The target is LptA from Oceanospirillaceae, a protein of the system that carries lipopolysaccharide to the bacterial outer membrane.

Target sequence: MRNKILKGLALLLTLTSPILHALPDDQEKPIHITADTASINDKTGITTYKGKVVITQGSLLIEADYVDMYRGDEGVDKLIAKGAPAHFRQQPEINGAFSDAWGLHMVYMVNDQKLTITKQAKVVQAKDTFTGEKIIYDLDRSIVDAFGTNKGDPGESKGRVNMVIQPKKKGNTSQ

The binder is a 73-residue miniprotein with this starting sequence: MTFEELVSLAQRYIIKKGSGFEFEFVQKGNQIFVKASFKNGDDYRSEEFNFNSEKENPEAKERFEKFLEAGAQ

This is the structural model for those sequences.
Amino acid sequence: MRNKILKGLALLLTLTSPILHALPDDQEKPIHITADTASINDKTGITTYKGKVVITQGSLLIEADYVDMYRGDEGVDKLIAKGAPAHFRQQPEINGAFSDAWGLHMVYMVNDQKLTITKQAKVVQAKDTFTGEKIIYDLDRSIVDAFGTNKGDPGESKGRVNMVIQPKKKGNTSQ
Amino acid sequence: MTFEELVSLAQRYIIKKGSGFEFEFVQKGNQIFVKASFKNGDDYRSEEFNFNSEKENPEAKERFEKFLEAGAQ
Repeated sequence: MRNKILKGLALLLTLTSPILHALPDDQEKPIHITADTASINDKTGITTYKGKVVITQGSLLIEADYVDMYRGDEGVDKLIAKGAPAHFRQQPEINGAFSDAWGLHMVYMVNDQKLTITKQAKVVQAKDTFTGEKIIYDLDRSIVDAFGTNKGDPGESKGRVNMVIQPKKKGNTSQ
Repeated sequence: MTFEELVSLAQRYIIKKGSGFEFEFVQKGNQIFVKASFKNGDDYRSEEFNFNSEKENPEAKERFEKFLEAGAQ
């Protein structure tokens, strides 16, 4: 029971915190996108943004070097963001803390409200930190699933899941 | 017109997949350069537009909208 697979079981963490889904009205807000260049190919339904790409929709923020936006019949279906790293942020509750994610490659499936982060994935949610080779973030349920790699270098810490969970009671700061 | 407004305008005319539009928008300071083309059957048309992002650009906007209308037929 003391093999790498058992250490990998700590890779899958279901957060049952009171952190709720994203603000309901983010999806109703207009999407704003800025970049150095944009290219639209109507036959594929793909719009490609390059250079200091910034996307906002309500509290949702995406920052990247490169974004592919896939358009379906009812609007945007999928965003693929790449950067060194790319950054995703949102505020799940009004006046609450932001949730932040970073990674080299991100796939945001809009209809599923799921963000898949690969390569140097990191999520900070309510001061808890999760890192791994791959993270799947369910925005509706506020669930973070973190994964390492089965083929990481022996003796290396790369590809492992790492968590820093803050205690519920804060330290001896002033009142 | 801003970069966002121009891209959004083009996308409003692209409501069907496979209509044959291609666009390139390049933003340099307050200047936006647009290369646009469409192909409707054998009818191919390509035009270039320049916009100042801090102004309304009414003549360039009208020309661009007419181009979009022609390609969305």

The site centres on the target's strand residues from H32 to N41, with T47 and Y49 nearby and D42 in the following loop. The binder's first strand runs antiparallel along this stretch, with F21, F23, F25 and Q27 forming backbone hydrogen bonds to target D42, I40, A38 and D36, respectively. The binder's first helix lies alongside, contributing F3, E4 and Q11. All structures and mutational effects described here are computed rather than measured.

## Variant 1: F3Y

With F3Y, predicted binding to the target gets much worse. Binder F3 rests against target T34, A35, T37, A38 and Y49, whereas the tyrosine variant cannot be placed reliably on the target. Tyrosine adds only a hydroxyl, which suggests that this patch lacks either the room or a hydrogen-bond partner for it.

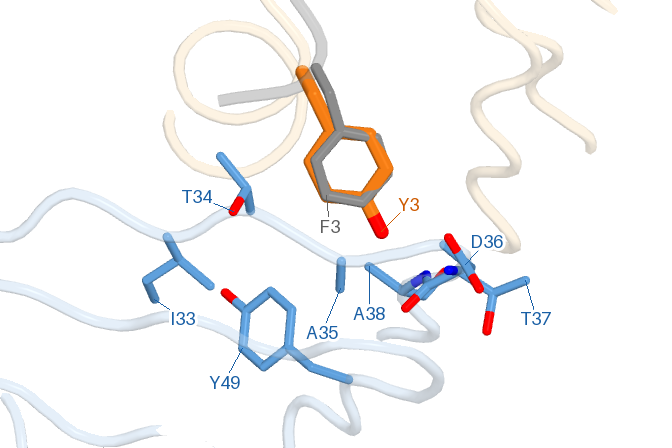
F3Y is shown beside target I33 to A38 and Y49, with the old side chain in gray, the new one in orange and target residues in blue. The close-ups each come from a single predicted structure, whose polar contacts are dashed; the text goes by what most predictions agree on, which may be fewer bonds.

## Variant 2: F23N and F25Y

Against the best design so far, F23N with F25Y is predicted to give a far poorer binder. Both phenylalanines lie on the binder's pairing strand, where F23 covers target I40 and F25 covers A38 and I40. No dependable bound structure emerges for the variant. Both mutations bring polar groups to a hydrophobic surface, a plausible cause, but their effects cannot be separated.

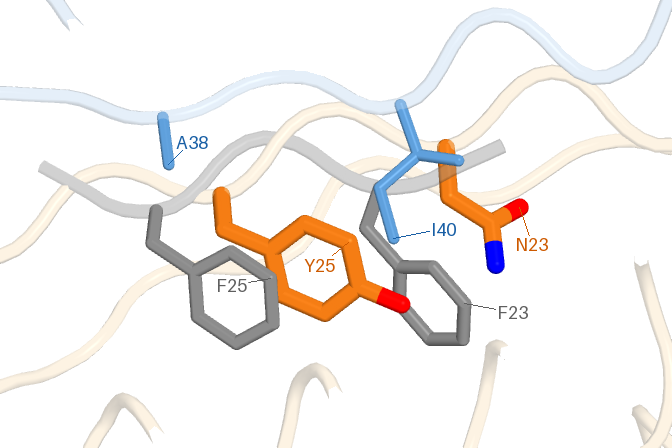
F23N and F25Y are shown with target A38 and I40.

## Variant 3: K17R and F25M

The K17R and F25M substitutions reduce predicted affinity. Binder loop position 17 makes no lasting target contact as either lysine or arginine. M25 keeps the backbone hydrogen bond to target A38 but loses the side-chain packing against A38 and I40, while binder E22 gains a hydrogen bond to target N41. Trading a broad ring for a flexible chain is the likelier cause, although F25M is not tested alone.

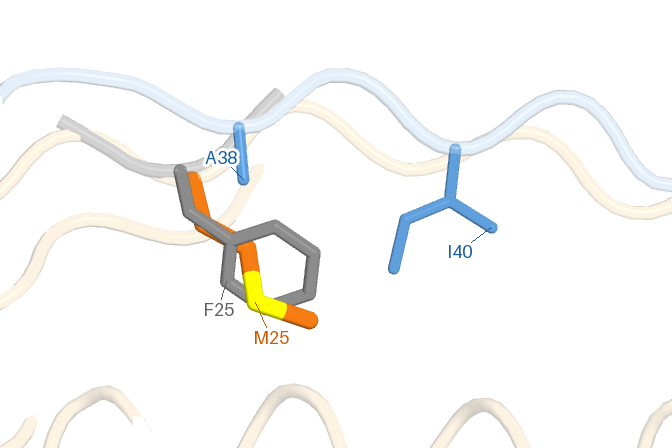
F25M is shown with target A38 and I40.

## Variant 4: S8N

S8N is likely a wash for predicted binding. Neither serine nor asparagine at this position in the binder's helix engages the target consistently, so exchanging these small polar residues probably matters little. The mutation is not retained.

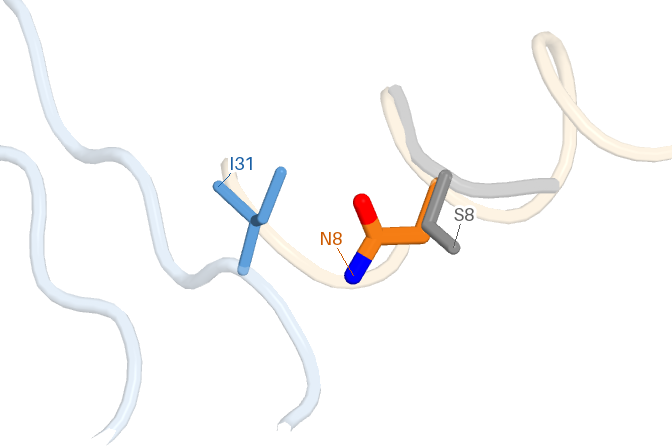
S8N is shown with target I31.

## Variant 5: E4L and E22Q

Two changes are made to the binder, E4L and E22Q, and the predicted outcome is a steep decline. L4 lies against target H32 as E4 does, and Q22, like E22, only grazes target I40 and N41. Each mutation removes a negative charge, but the similar contacts leave the loss unexplained.

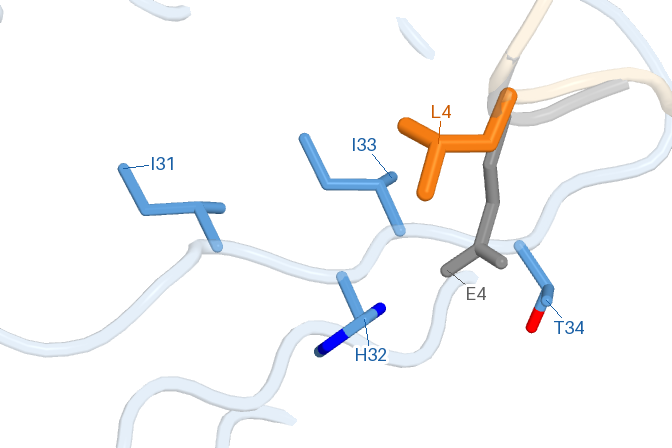
E4L is shown with target I31, H32, I33 and T34.

## Variant 6: Q27Y

In the Q27Y variant, the modelled interaction with the target is weakened. The backbone pairing with target D36 survives, but the hydrogen bond from the Q27 side chain to the backbone of target A35 disappears. A bulky, rigid ring appears unable to replace an amide at this end of the binder's strand.

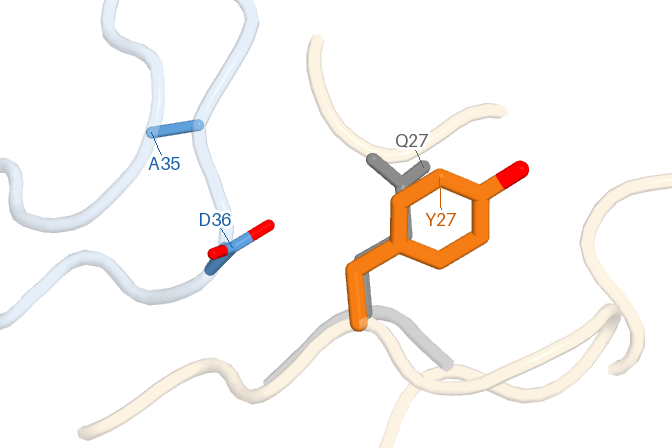
Q27Y is shown with target A35 and D36.

## Variant 7: E4W

When it comes to E4W, predicted binding gets worse. Binder E4 leans on target H32, whereas tryptophan spreads across I31, H32 and I33 and forms a hydrogen bond to the I31 backbone. The added contacts do not account for the result. Glutamate may complement the polar histidine better, and a larger footprint need not mean a better interface.

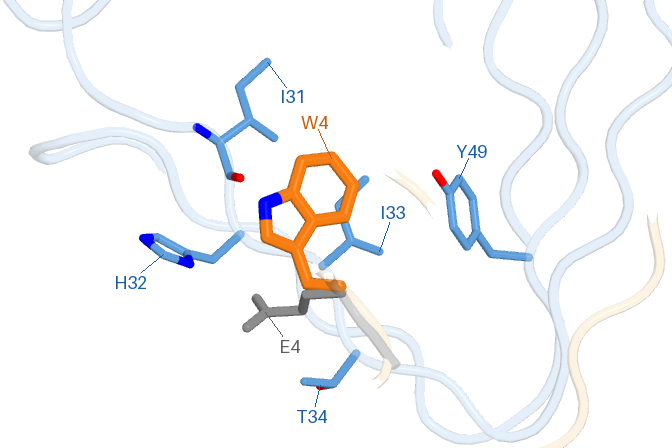
E4W is shown with target I31 to T34 and Y49.

## Variant 8: F3V

Relative to the best design so far, F3V is predicted to leave a poorer binder. Where phenylalanine spans target T34, A35, T37, A38 and Y49, valine only brushes A38. It keeps the hydrophobic character but seems too short to reach across the patch from the binder's helix.

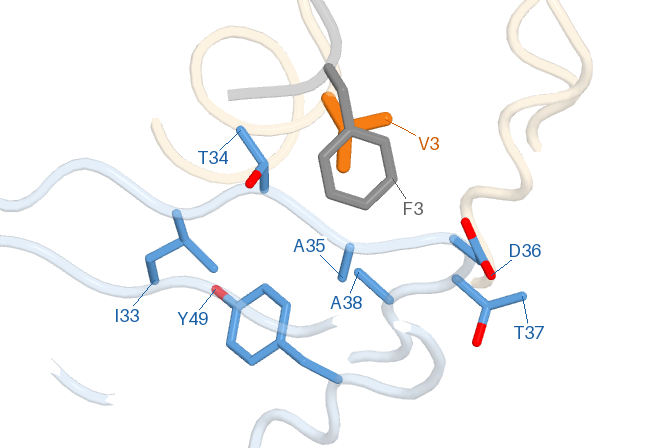
F3V is shown with target I33 to A38 and Y49.

## Variant 9: F3K and S19H

The F3K and S19H substitutions sharply reduce predicted affinity. They replace both the ring that lies against target A38 and Y49 and the loop serine that hydrogen-bonds to target D42, and the variant's position on the target becomes uncertain. A charge at binder position 3 could suffice, given that site's sensitivity, but S19H may contribute.

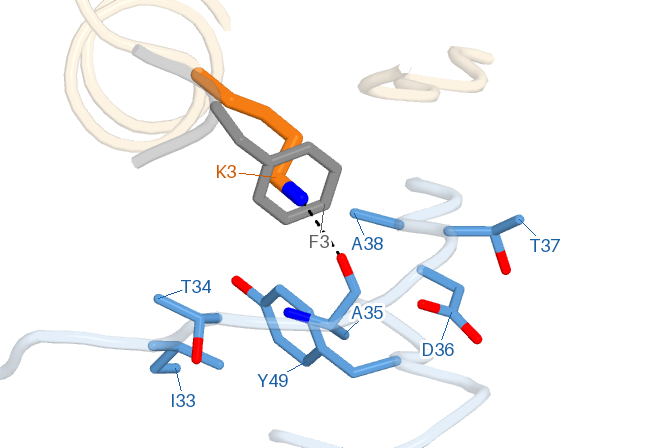
F3K is shown with target I33 to A38 and Y49.

## Variant 10: F3A

F3A is likely a major setback for predicted binding. No trustworthy complex is obtained once the ring is cut back to a methyl group. Together with the milder loss for valine, this suggests that nonpolar bulk here helps anchor the binder's helix against target A35, A38 and Y49.

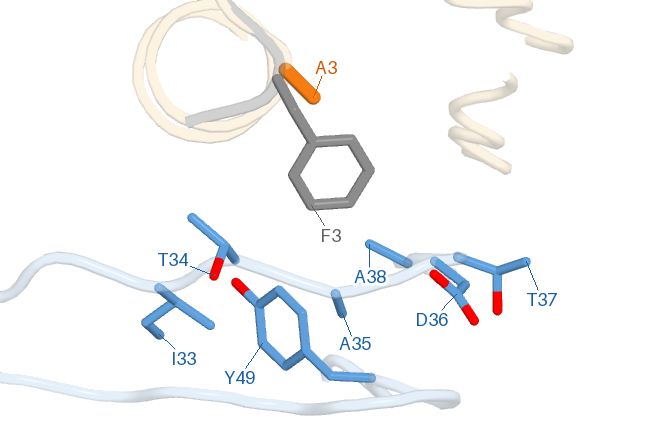
F3A, laid onto the earlier design's pose, is shown with target I33 to A38 and Y49.

## Variant 11: E4Y and F23W

The binder receives E4Y and F23W, and the computed outcome is a severe decline. The original side chains contact target H32 and I40, respectively, but the variant has no reliable placement from which to read new contacts. Either larger residue might crowd the interface, and neither is isolated.

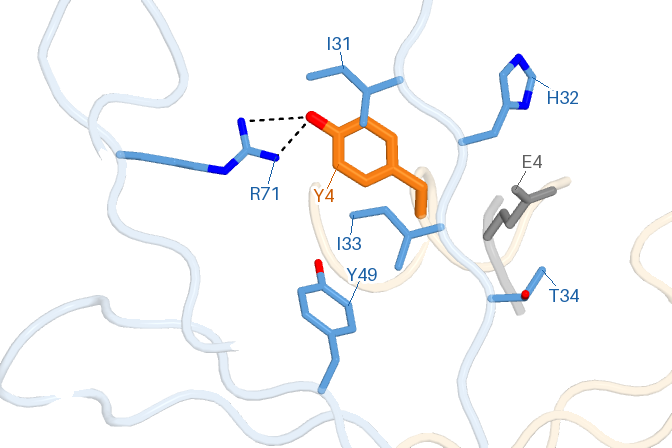
E4Y is shown with target I31 to T34, Y49 and R71.

## Variant 12: F3E and E4F

In the variant with F3E and E4F, the predicted interaction is greatly weakened, and the binding geometry is left uncertain. The pair swaps neighbouring residues of the binder's helix, putting a carboxylate where a ring met target A38 and Y49, and a ring where glutamate met H32. Adjacent helical residues point in different directions, so the relocated phenylalanine probably cannot fill the vacated space.

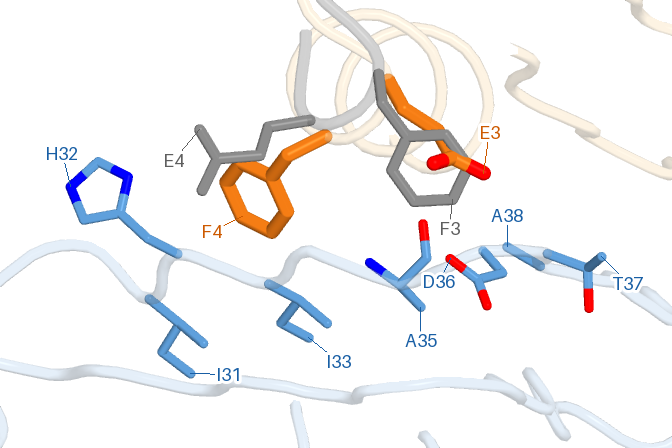
F3E and E4F, laid onto the earlier design's pose, are shown with target I31 to I33 and A35 to A38.

## Variant 13: I14V and G20T

With I14V and G20T, predicted binding stays about where it was. In the binder's loop, V14 keeps isoleucine's contacts with target I40 and D42, and T20 meets target K43, whereas glycine only skims D42. Binder Q11 and Q27 also gain hydrogen bonds to target Y49 and T34, respectively. These additions bring no evident net benefit, and the starting design remains the best so far.

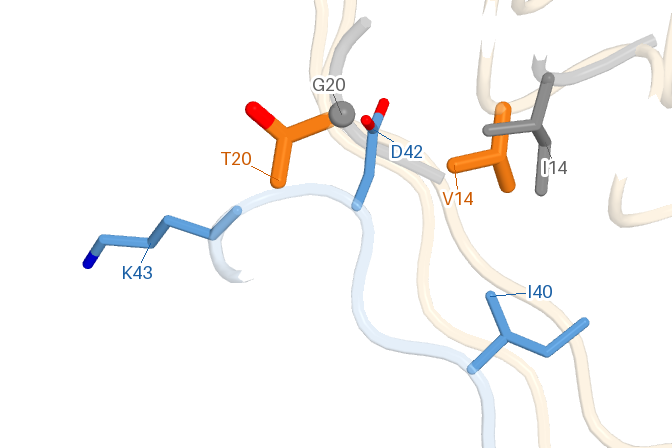
I14V and G20T are shown with target I40, D42 and K43.

## Variant 14: I14L and E24L

Against the best design so far, I14L with E24L is predicted to give a better binder. L14 still contacts target I40 and D42, and L24 on the binder's strand, like the glutamate it replaces, has only glancing contact with target A38 and S39. The contacts therefore do not explain the gain. Leucine may fit better against I40, or losing a charge beside the paired strands may help. Both mutations are carried forward.

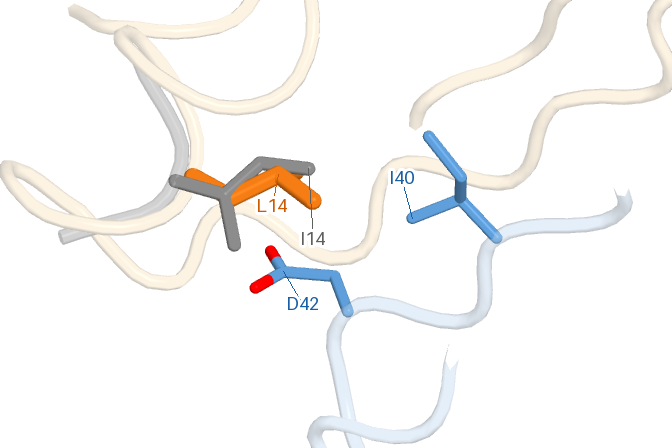
I14L is shown with target I40 and D42.

## Variant 15: Q27N

The Q27N substitution enhances predicted affinity. In the design carrying L14 and L24, binder Q27 retains only its backbone pairing with target D36. Asparagine keeps that pairing, restores the hydrogen bond to the target A35 backbone and nestles against D36, suggesting that the shorter amide is better positioned. Elsewhere, binder K16 gains a salt bridge to target D73, and binder F3 and F21 pick up contacts with T34 and D42, respectively. Q27N is carried forward.

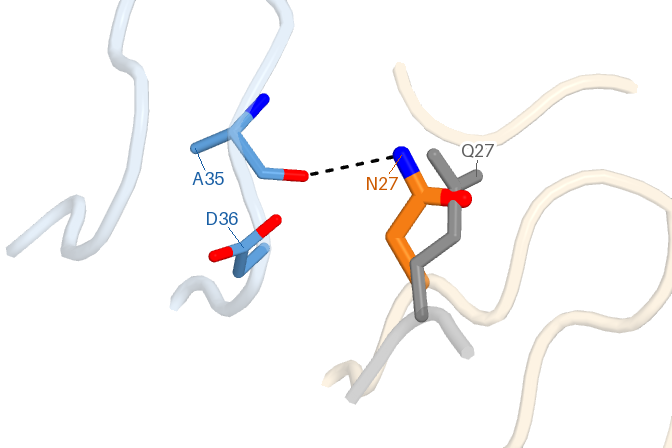
Q27N is shown with target A35 and D36.

## Variant 16: F25Y and V26I

The combination of F25Y and V26I is likely a setback for predicted binding. Y25 preserves the backbone bond to target A38 and the packing against A38 and I40, so tyrosine here does not necessarily disrupt the complex. I26, however, only grazes target D36 and T37, whereas valine sits against T37. Binder F3 also loses contact with T37, and the salt bridge from binder K16 to target D73 breaks. A small shift in the binder's seating may be responsible, but it cannot be assigned to either mutation.

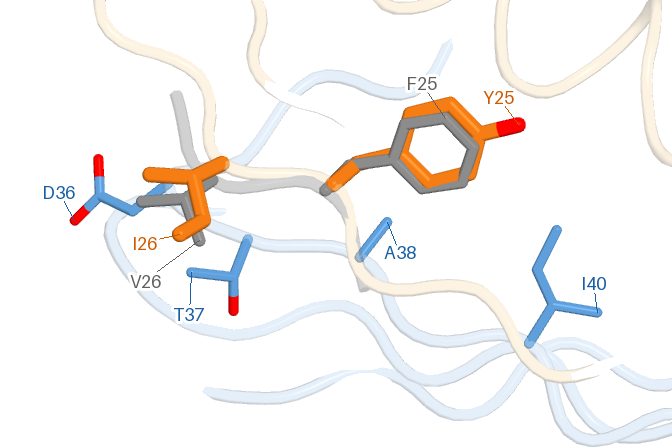
F25Y and V26I are shown with target D36, T37, A38 and I40.

## Final design and target preferences

The best design overall is variant 15, which carries I14L, E24L and Q27N. It is predicted to bind far better than the starting design, and its interface is modelled with confidence.

Final sequence: MTFEELVSLAQRYLIKKGSGFEFLFVNKGNQIFVKASFKNGDDYRSEEFNFNSEKENPEAKERFEKFLEAGAQ

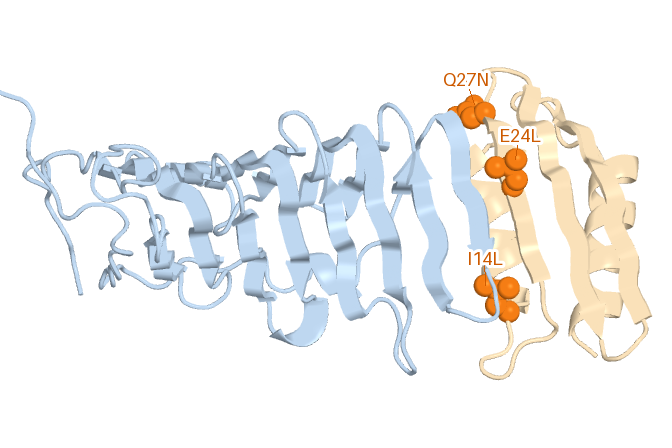
The whole final complex is shown with the target in pale blue, the binder in pale orange and the side chains that differ from the start as orange spheres.

The predictions favor a binder strand that pairs with the target backbone from D36 to D42, with F23 and F25 covering the hydrophobic surface of A38 and I40, and V26 against T37. At position 27 they favor a short amide that reaches the target A35 backbone. On the binder's helix, position 3 has the clearest requirement, a phenylalanine against target T34, A35, T37, A38 and Y49. Glutamate is preferred at position 4, where it hydrogen-bonds to target H32 in the final design. Leucines at binder positions 14 and 24 are favored as a pair, with L14 contacting target I40, D42 and R71. Further polar contacts link binder Q11 to target T47, K16 to D73, and the backbone of S19 and G20 to D42.

The predictions argue against smaller, charged or hydroxyl-bearing side chains at binder position 3, tryptophan at position 4 and tyrosine at position 27. Every variant that replaces F23 or F25 also fares worse, although always with a second mutation present.